# Shaping a minibinder for a GCN5-related N-acetyltransferase

The starting design is a 66-residue minibinder whose two helices and terminal loops lie against a GCN5-related N-acetyltransferase. All structures and binding effects here are computed judgments of modelled interfaces, not measurements.

Target sequence: MEKRIEIRRATENDIAPIAAIGRQTFEETFSDTNTEEDMRKYISENFTEEKIAKEISGSESIFLIALHDGTAAAYMKLNTGSAQTEKQGDALEIQRLYVAASKKGMGIGRRMIASAEEIARVRGLCRIWLGVWEHNEPALAFYKKCGFRVFSSHDFVLGTDRQTDMLMEKNI

Starting design: MLMNARFARAVAKYKKEMKALKAERDEALKGASEEEKKEIKKEYSKRFMALLKQGIKEAGMEEFFN

A model of the two together, with the target as the first chain:
Amino acid sequence: MEKRIEIRRATENDIAPIAAIGRQTFEETFSDTNTEEDMRKYISENFTEEKIAKEISGSESIFLIALHDGTAAAYMKLNTGSAQTEKQGDALEIQRLYVAASKKGMGIGRRMIASAEEIARVRGLCRIWLGVWEHNEPALAFYKKCGFRVFSSHDFVLGTDRQTDMLMEKNI
Amino acid sequence: MLMNARFARAVAKYKKEMKALKAERDEALKGASEEEKKEIKKEYSKRFMALLKQGIKEAGMEEFFN
């Protein structure tokens, strides 16, 4: 079957599809038997598109959406300049990349990375960087296959546990 | 498969802590009277909710919640 994947800058019409990816990601990851009535009610009553709409409409970040046969399959948030979550100078940060579980294995992630590289190139940015949790082995393997290399790391204390985020970069 | 560092880390912590808290509740329920069980469940329900809200914040998912 031939894959029809479109990747483009998100607009106002993409707010609802992107929020749906967020909801699906939340349900796939936080749904570990959290069936308590109060918790379900909180989630259903408090899920909103309003804040993500403000991010998409704003000028501080670039949002990309991936469509598979017209259905939203992934989204990506990119930051430049002072919008970056760390001081990395003249670079493009990949802050978020979420691919719907049902759309994994179709090359969508790699295509979105290629789109981010083109954006960096057009903007004259010399590198792309991101953070990956040290135990997120699938993500580490994915970015290494895309040509990223670890260049630094950060330790955090999360509760009683020490955690490490790997910082990865690719030169453009 | 592709999640930012903040999200993946927060989810892992949340799952570990929620599992531990549910086990703690289940242990507290052993041998409890029906009246005691009602109060235990009420107390742990508050703690489950607190963990969920903390997990949403730590995961950077608050952009999807009021």

The binder's first helix runs between target Phe30 and Trp133, and its second lies along target Met39 and Tyr42. Its N-terminal loop meets target Gln95 and Leu97, while its tail reaches target Phe47 and Lys51. All substitutions are in the binder, and each candidate is built on the best design so far.

## 1. Asn4→Leu + Ala8→Phe

Asn4, in the N-terminal loop, hydrogen-bonds to the backbone of target Gln95. Ala8, in the first helix, grazes target Trp133 and Asn136. Scored against the starting design, this candidate has equivalent predicted binding and is not kept. Leu4 rests against target Ile94, Gln95, Arg96 and Leu130, and Phe8 against target Asn136. The added packing may offset the lost hydrogen bond.

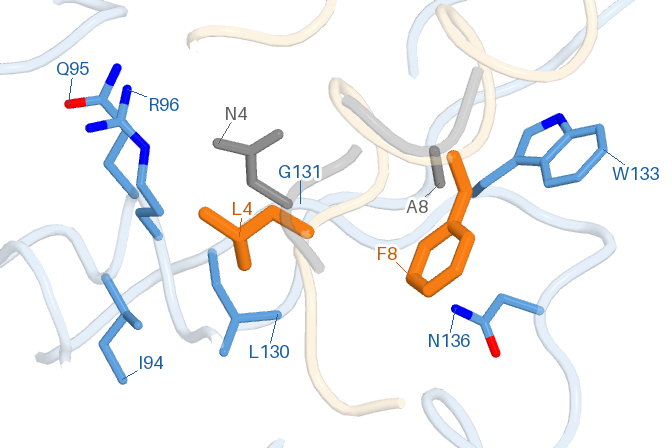
Asn4→Leu + Ala8→Phe near target Gln95, Arg96 and Asn136, with old side chains gray, new ones orange and target residues blue. In every panel, a dashed line is a polar contact in that particular model; only those that persist from model to model count as bonds in the text.

## 2. Ala5→Asn + Phe65→Asn

Ala5 sits against target Val132, Trp133 and Asp165. In the tail, Phe65 contacts target Phe26, Ile43, Asn46 and Phe47. Computed binding is far weaker, and the pair is dropped. No reliable pose emerges. Polar amides probably suit these largely hydrophobic sites poorly, though either substitution could be responsible.

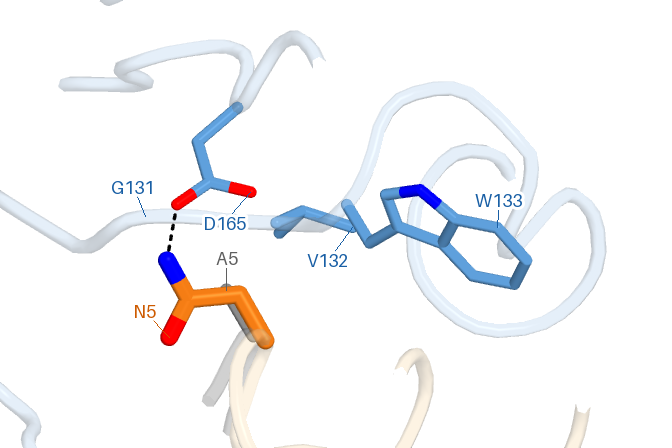
Ala5→Asn with target Val132, Trp133 and Asp165.

## 3. Ala5→Ile

Ala5, against the same target residues, now changes alone. The substitution seems binding-neutral in the model and is not kept. Ile5 retains the contacts and adds target Gly131, so the site appears to have room for a larger nonpolar group without rewarding it.

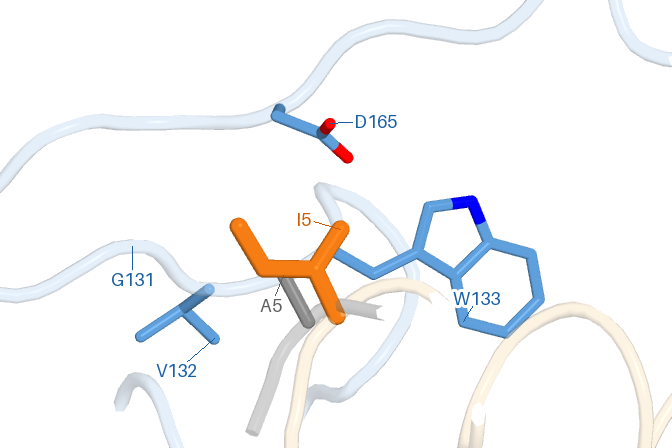
Ala5→Ile with target Gly131, Val132, Trp133 and Asp165.

## 4. Arg9→Glu + Glu58→Asp

Arg9 forms a salt bridge with target Asp165 and lies against target Trp133, Phe156, Leu158 and Gln163. Glu58 has no consistent partner. Predicted engagement likely remains steady, and the starting design stays. Glu9 loses the bridge and approaches the like charge of target Asp161, but hydrogen-bonds to target Gln163. Asp58 reaches target Leu158. Such gains may balance the losses.

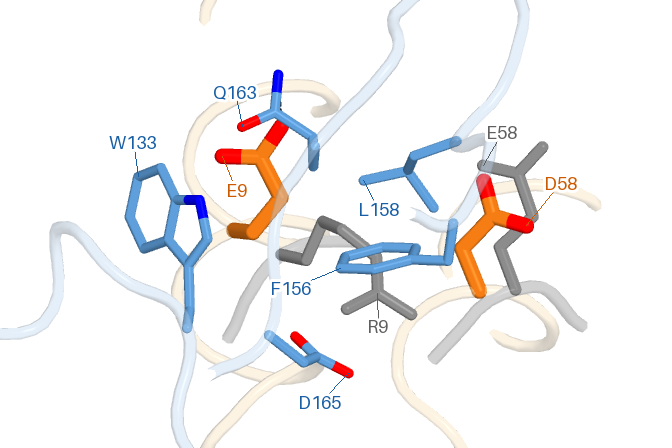
Arg9→Glu + Glu58→Asp with target Trp133, Leu158, Gln163 and Asp165.

## 5. Glu63→Asp

Glu63, in the tail, forms a salt bridge with target Arg96 but also lies near the negative charge of target Glu55. Predicted binding is judged equivalent, so nothing changes. Asp63 adds a backbone hydrogen bond with target Ile52 but keeps both the attraction and the repulsion, which may explain the tie.

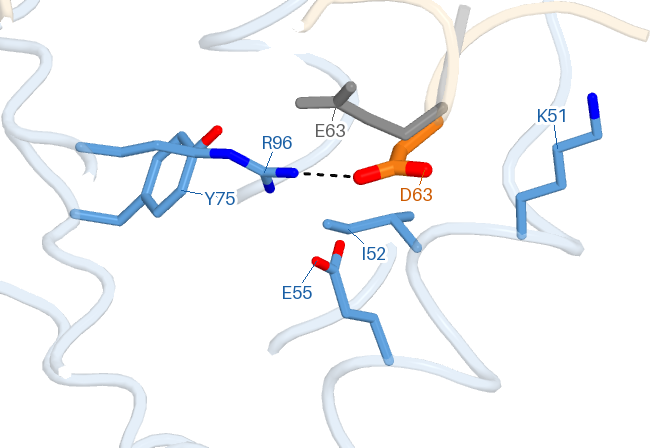
Glu63→Asp with target Ile52, Glu55 and Arg96.

## 6. Phe48→His + Phe64→Lys

Phe48, in the second helix, touches target Glu36. Phe64 nestles among target Ala19, Gly22, Phe47 and Ile52, its backbone bonded to target Thr48. Computed binding is weaker, and the candidate is discarded. His48 only brushes target Asn34, and Lys64 finds no stable contact. Vacating the hydrophobic site is a plausible cause, although it is not tested alone.

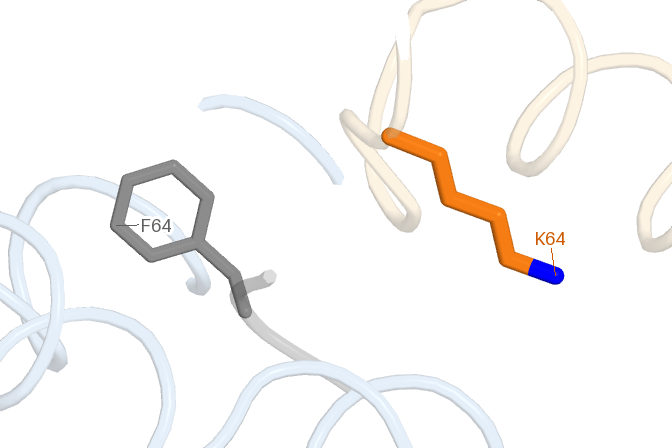
Phe64→Lys, with the old binder laid onto the new pose and no target residue close enough to draw.

## 7. Phe48→Met + Glu63→Ile

Phe48 again starts against target Glu36, and Glu63 between target Glu55 and Arg96. The pair seems to help modelled binding, and this becomes the best design so far. Met48 adds contact with target Met39. Ile63 gives up the salt bridge and rests against target Glu55. Removing the repulsion that Asp63 preserved may help, as may methionine's flexible packing.

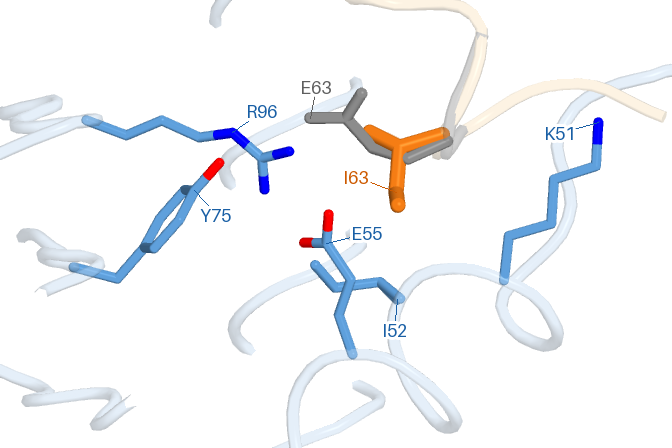
Glu63→Ile with target Glu55 and Arg96.

## 8. Leu52→Ala

Leu52, in the second helix, contacts target Met39 and Ile43. Predicted engagement likely holds steady, and leucine stays. Ala52 only skims target Phe30 and Met39, while binder Met1 and Met3 gain backbone hydrogen bonds with target Val99 and Leu97. Leucine's bulk appears dispensable, perhaps because other contacts compensate.

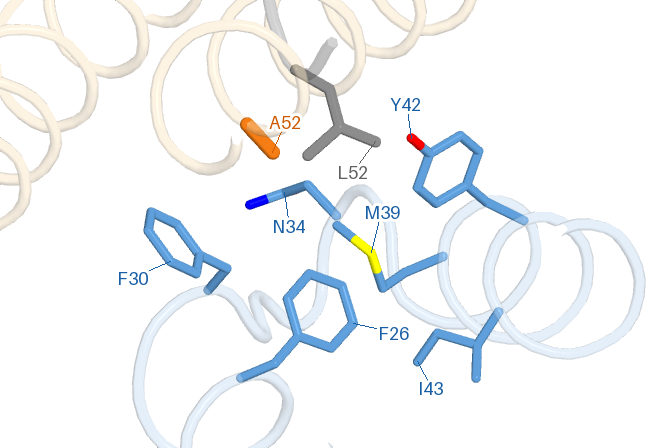
Leu52→Ala with target Phe30, Met39 and Ile43.

## 9. Phe7→Trp + Leu52→Ser

Phe7, in the first helix, lies against target Thr25, Thr29 and Tyr98, and Leu52 against target Met39 and Ile43. Against the best design so far, predicted binding is about equal, and neither substitution is kept. Trp7 finds the same partners, while Ser52 hydrogen-bonds to the backbone of target Phe30. Position 52 again seems to accept a small residue.

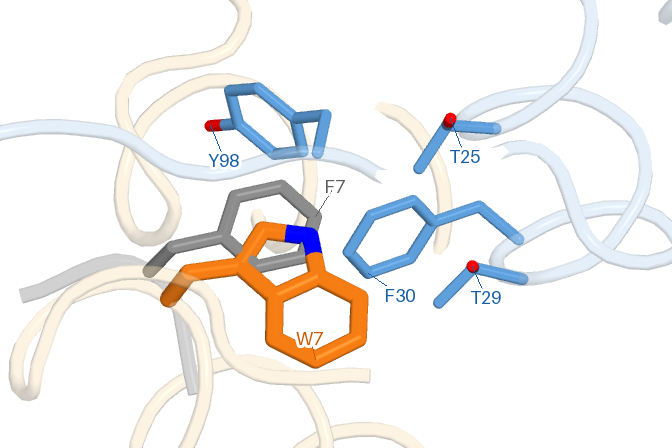
Phe7→Trp with target Thr25, Thr29 and Tyr98.

## 10. Lys53→Glu

Lys53, in the second helix, leans on target Tyr42. Computed binding is tighter, and Glu53 is carried forward. It touches the same tyrosine, so its own contacts do not explain the gain. Elsewhere, binder Met3 gains a backbone bond with target Leu97 and binder Leu52 reaches target Phe26, suggesting a shift in seating.

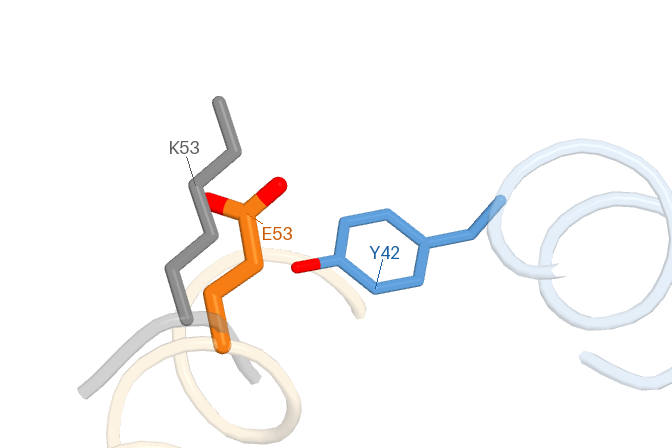
Lys53→Glu with target Tyr42.

## 11. Glu62→Phe

Glu62, in the tail, hydrogen-bonds through its backbone to target Lys51. The substitution seems to hurt modelled binding severely and is dropped. The complex has no trustworthy pose. A backbone bond does not explain such sensitivity to the side chain, but a bulky nonpolar ring may disturb the loop's shape.

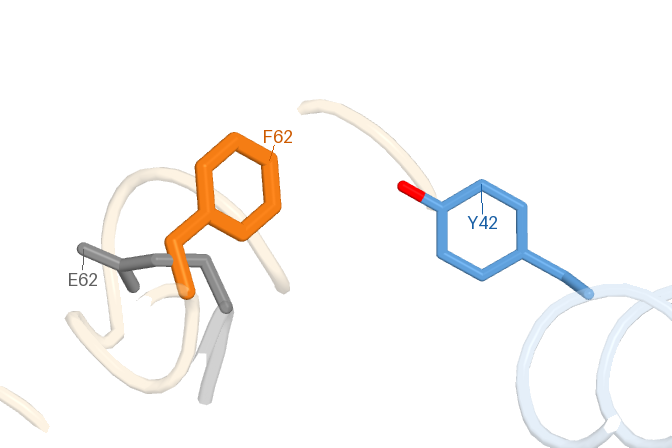
Glu62→Phe with target Tyr42.

## 12. Gly55→Ile + Glu62→Asp

Gly55, in the second helix, scarcely reaches target Phe30, and Glu62 makes its backbone bond to target Lys51. Predicted engagement likely intensifies, and both substitutions join the best design so far. Ile55 packs against target Phe30, while Asp62 preserves the bond and the negative charge. Filling space beside an aromatic ring is a plausible benefit, but the two effects are not separated.

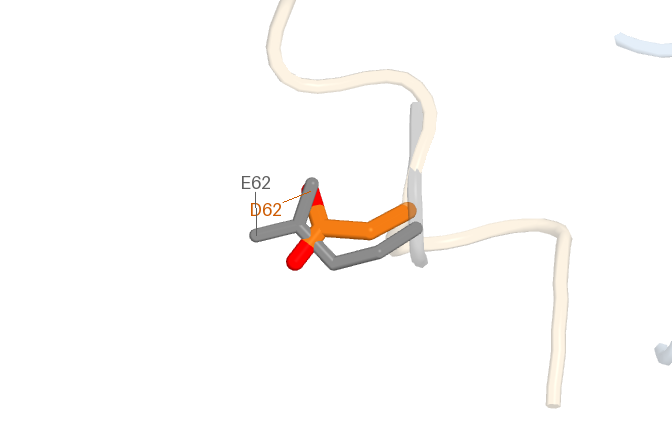
Glu62→Asp, with no target residue close enough to draw.

## 13. Tyr14→Lys + Glu53→Thr

Tyr14, in the first helix, now lies against target Phe30 and hydrogen-bonds to its backbone and to target Thr33. Glu53 touches target Tyr42. Predicted binding is judged far worse, and the pair is discarded. Thr53 keeps its contact, whereas Lys14 has no lasting partner. Losing tyrosine's ring and hydroxyl may matter, as may undoing the earlier gain at 53.

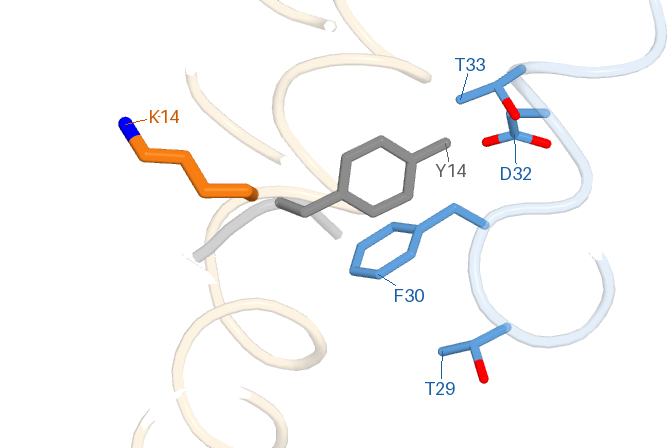
Tyr14→Lys with target Phe30 and Thr33.

## 14. Tyr14→Phe + Phe65→Leu

Tyr14 starts with the same bonds to target Phe30 and Thr33, while Phe65 contacts target Phe26, Tyr42, Asn46 and Phe47. Computed binding is weaker, and neither substitution is kept. Phe14 retains its packing but lacks the hydrogen-bonding hydroxyl. Leu65 touches target Ile43 and Asn46 but loses the aromatic neighbours. Either loss could account for the decline.

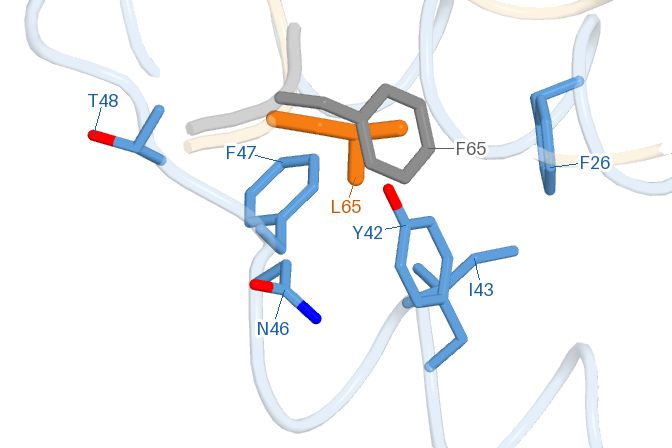
Phe65→Leu with target Phe26, Tyr42, Ile43, Asn46 and Phe47.

## 15. Met3→Pro + Leu52→Phe

Met3, in the N-terminal loop, contacts target Leu97, Phe142 and Tyr143. Leu52 now meets target Phe26, Phe30 and Thr33. The pair seems to hurt modelled binding greatly and is set aside. Phe52 still packs, against target Phe26, Phe30 and Met39, but Pro3 makes only glancing contacts. Proline's short reach and rigid backbone may be the cause, though crowding at 52 is also possible.

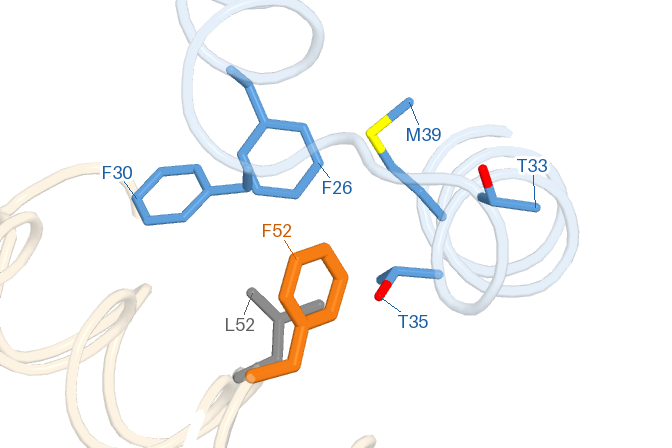
Leu52→Phe with target Phe26, Phe30, Thr33 and Met39.

## 16. Phe64→Ile + Asn66→Asp

Phe64 occupies the site lined by target Ala19, Gly22, Phe47, Ile52 and Tyr75. Asn66 touches target Thr48 and shares a backbone bond with target Asn46. Predicted engagement likely fades sharply, and the pair is dropped. No dependable pose remains. Isoleucine may fill the site less well than a flat ring, or the added terminal charge may interfere.

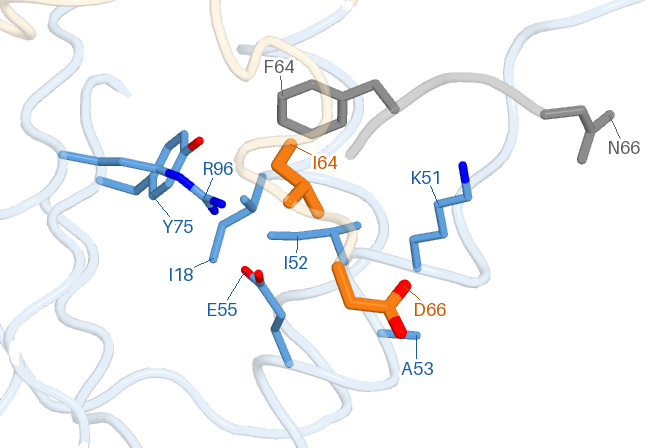
Phe64→Ile + Asn66→Asp laid onto the earlier design's pose, with target Lys51, Ile52 and Tyr75.

## 17. Ile56→Pro

Ile56, in the second helix, spans target Phe26 and Tyr42. Predicted binding is judged far worse, so isoleucine stays. Pro56 loses target Phe26 and only brushes target Tyr42. Proline also lacks the amide hydrogen that a helix needs, so both packing and helix shape probably suffer.

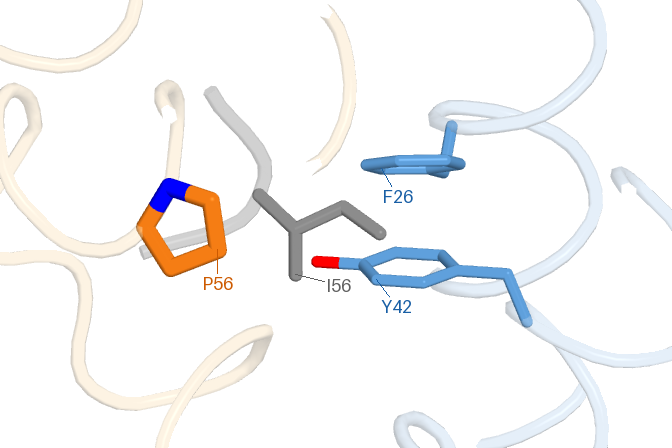
Ile56→Pro with target Phe26 and Tyr42.

## 18. Ala5→Ser + Phe64→Val

Ala5 rests on target Val132, Trp133 and Asp165, and Phe64 sits beside target Phe47 and Ile52. Computed binding is far weaker, and the candidate is discarded. Its pose is uncertain. Every candidate lacking Phe64 has declined, suggesting that the ring matters, but each carries a second substitution, here a polar one at 5.

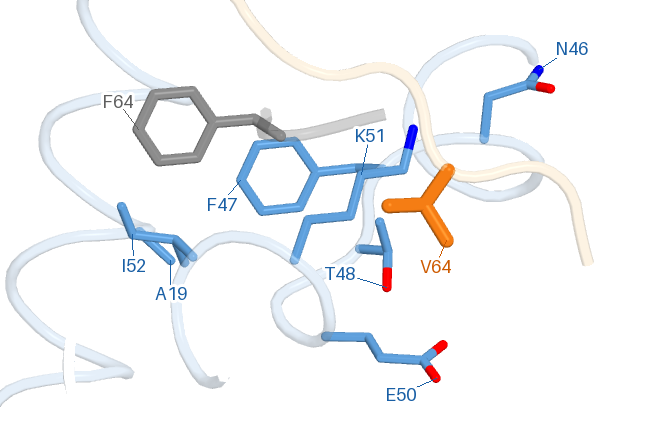
Phe64→Val laid onto the earlier design's pose, with target Ala19, Phe47 and Ile52.

## 19. Ala8→His + Met61→Val

Ala8 now packs against target Trp133 and Asn136, and Met61, in the tail, against target Phe26. The pair seems to hurt modelled binding badly and is not kept. His8 retains only target Asn136, Val61 loses steady contact, and binder Ile55 and Ile56 part from target Phe30 and Tyr42. Since a candidate with Phe8 was neutral, valine's shorter reach is the likelier, though unproven, cause.

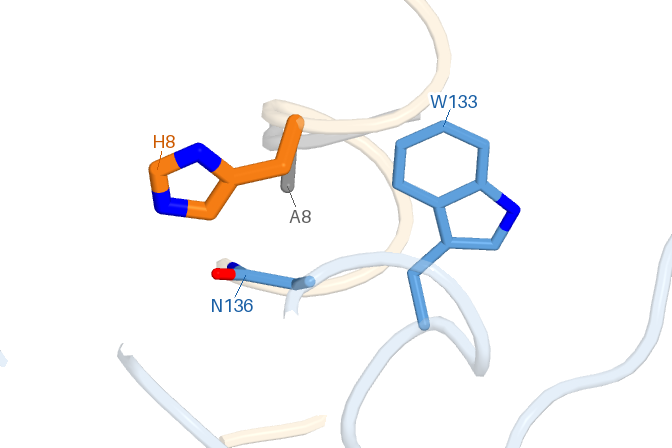
Ala8→His with target Trp133 and Asn136.

## What the target favors

The best design overall is candidate 12, carrying Phe48→Met + Lys53→Glu + Gly55→Ile + Glu62→Asp + Glu63→Ile. Its predicted binding is far better than the starting design's, and its interface is modelled with confidence.

Final design: MLMNARFARAVAKYKKEMKALKAERDEALKGASEEEKKEIKKEYSKRMMALLEQIIKEAGMDIFFN

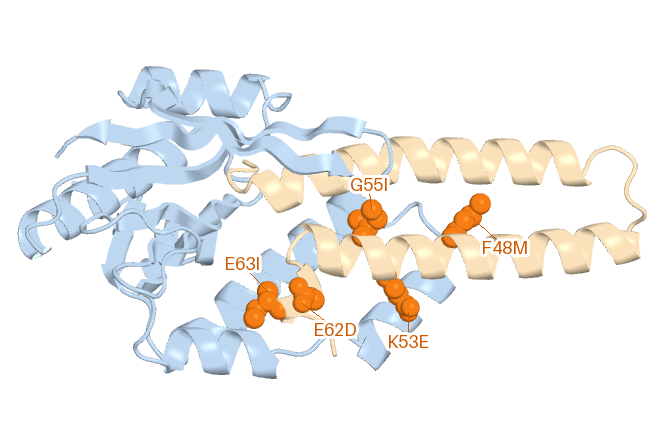
The whole final complex, with the target pale blue, the binder pale orange and side chains that differ from the start as orange spheres.

The predictions favor nonpolar cover for target Phe26, Phe30 and Tyr42, supplied by binder Ile55, Ile56 and Met61. They favor aromatic rings at binder positions 64 and 65, around target Phe47, and a tyrosine at 14 that both packs and hydrogen-bonds. Near the N-terminus, they favor a long nonpolar side chain at 3 and a nonpolar one at 5. Most of these preferences are inferred from paired substitutions.

The best-scoring design has acidic residues at binder positions 53 and 62 and an uncharged one at 63, although only Glu53's benefit is isolated. Position 52 accepts small residues, and the salt bridge from 9 appears replaceable. The predictions argue against proline at 56 and phenylalanine at 62 and, less directly, against proline at 3 or smaller or polar replacements for the tail's aromatic rings.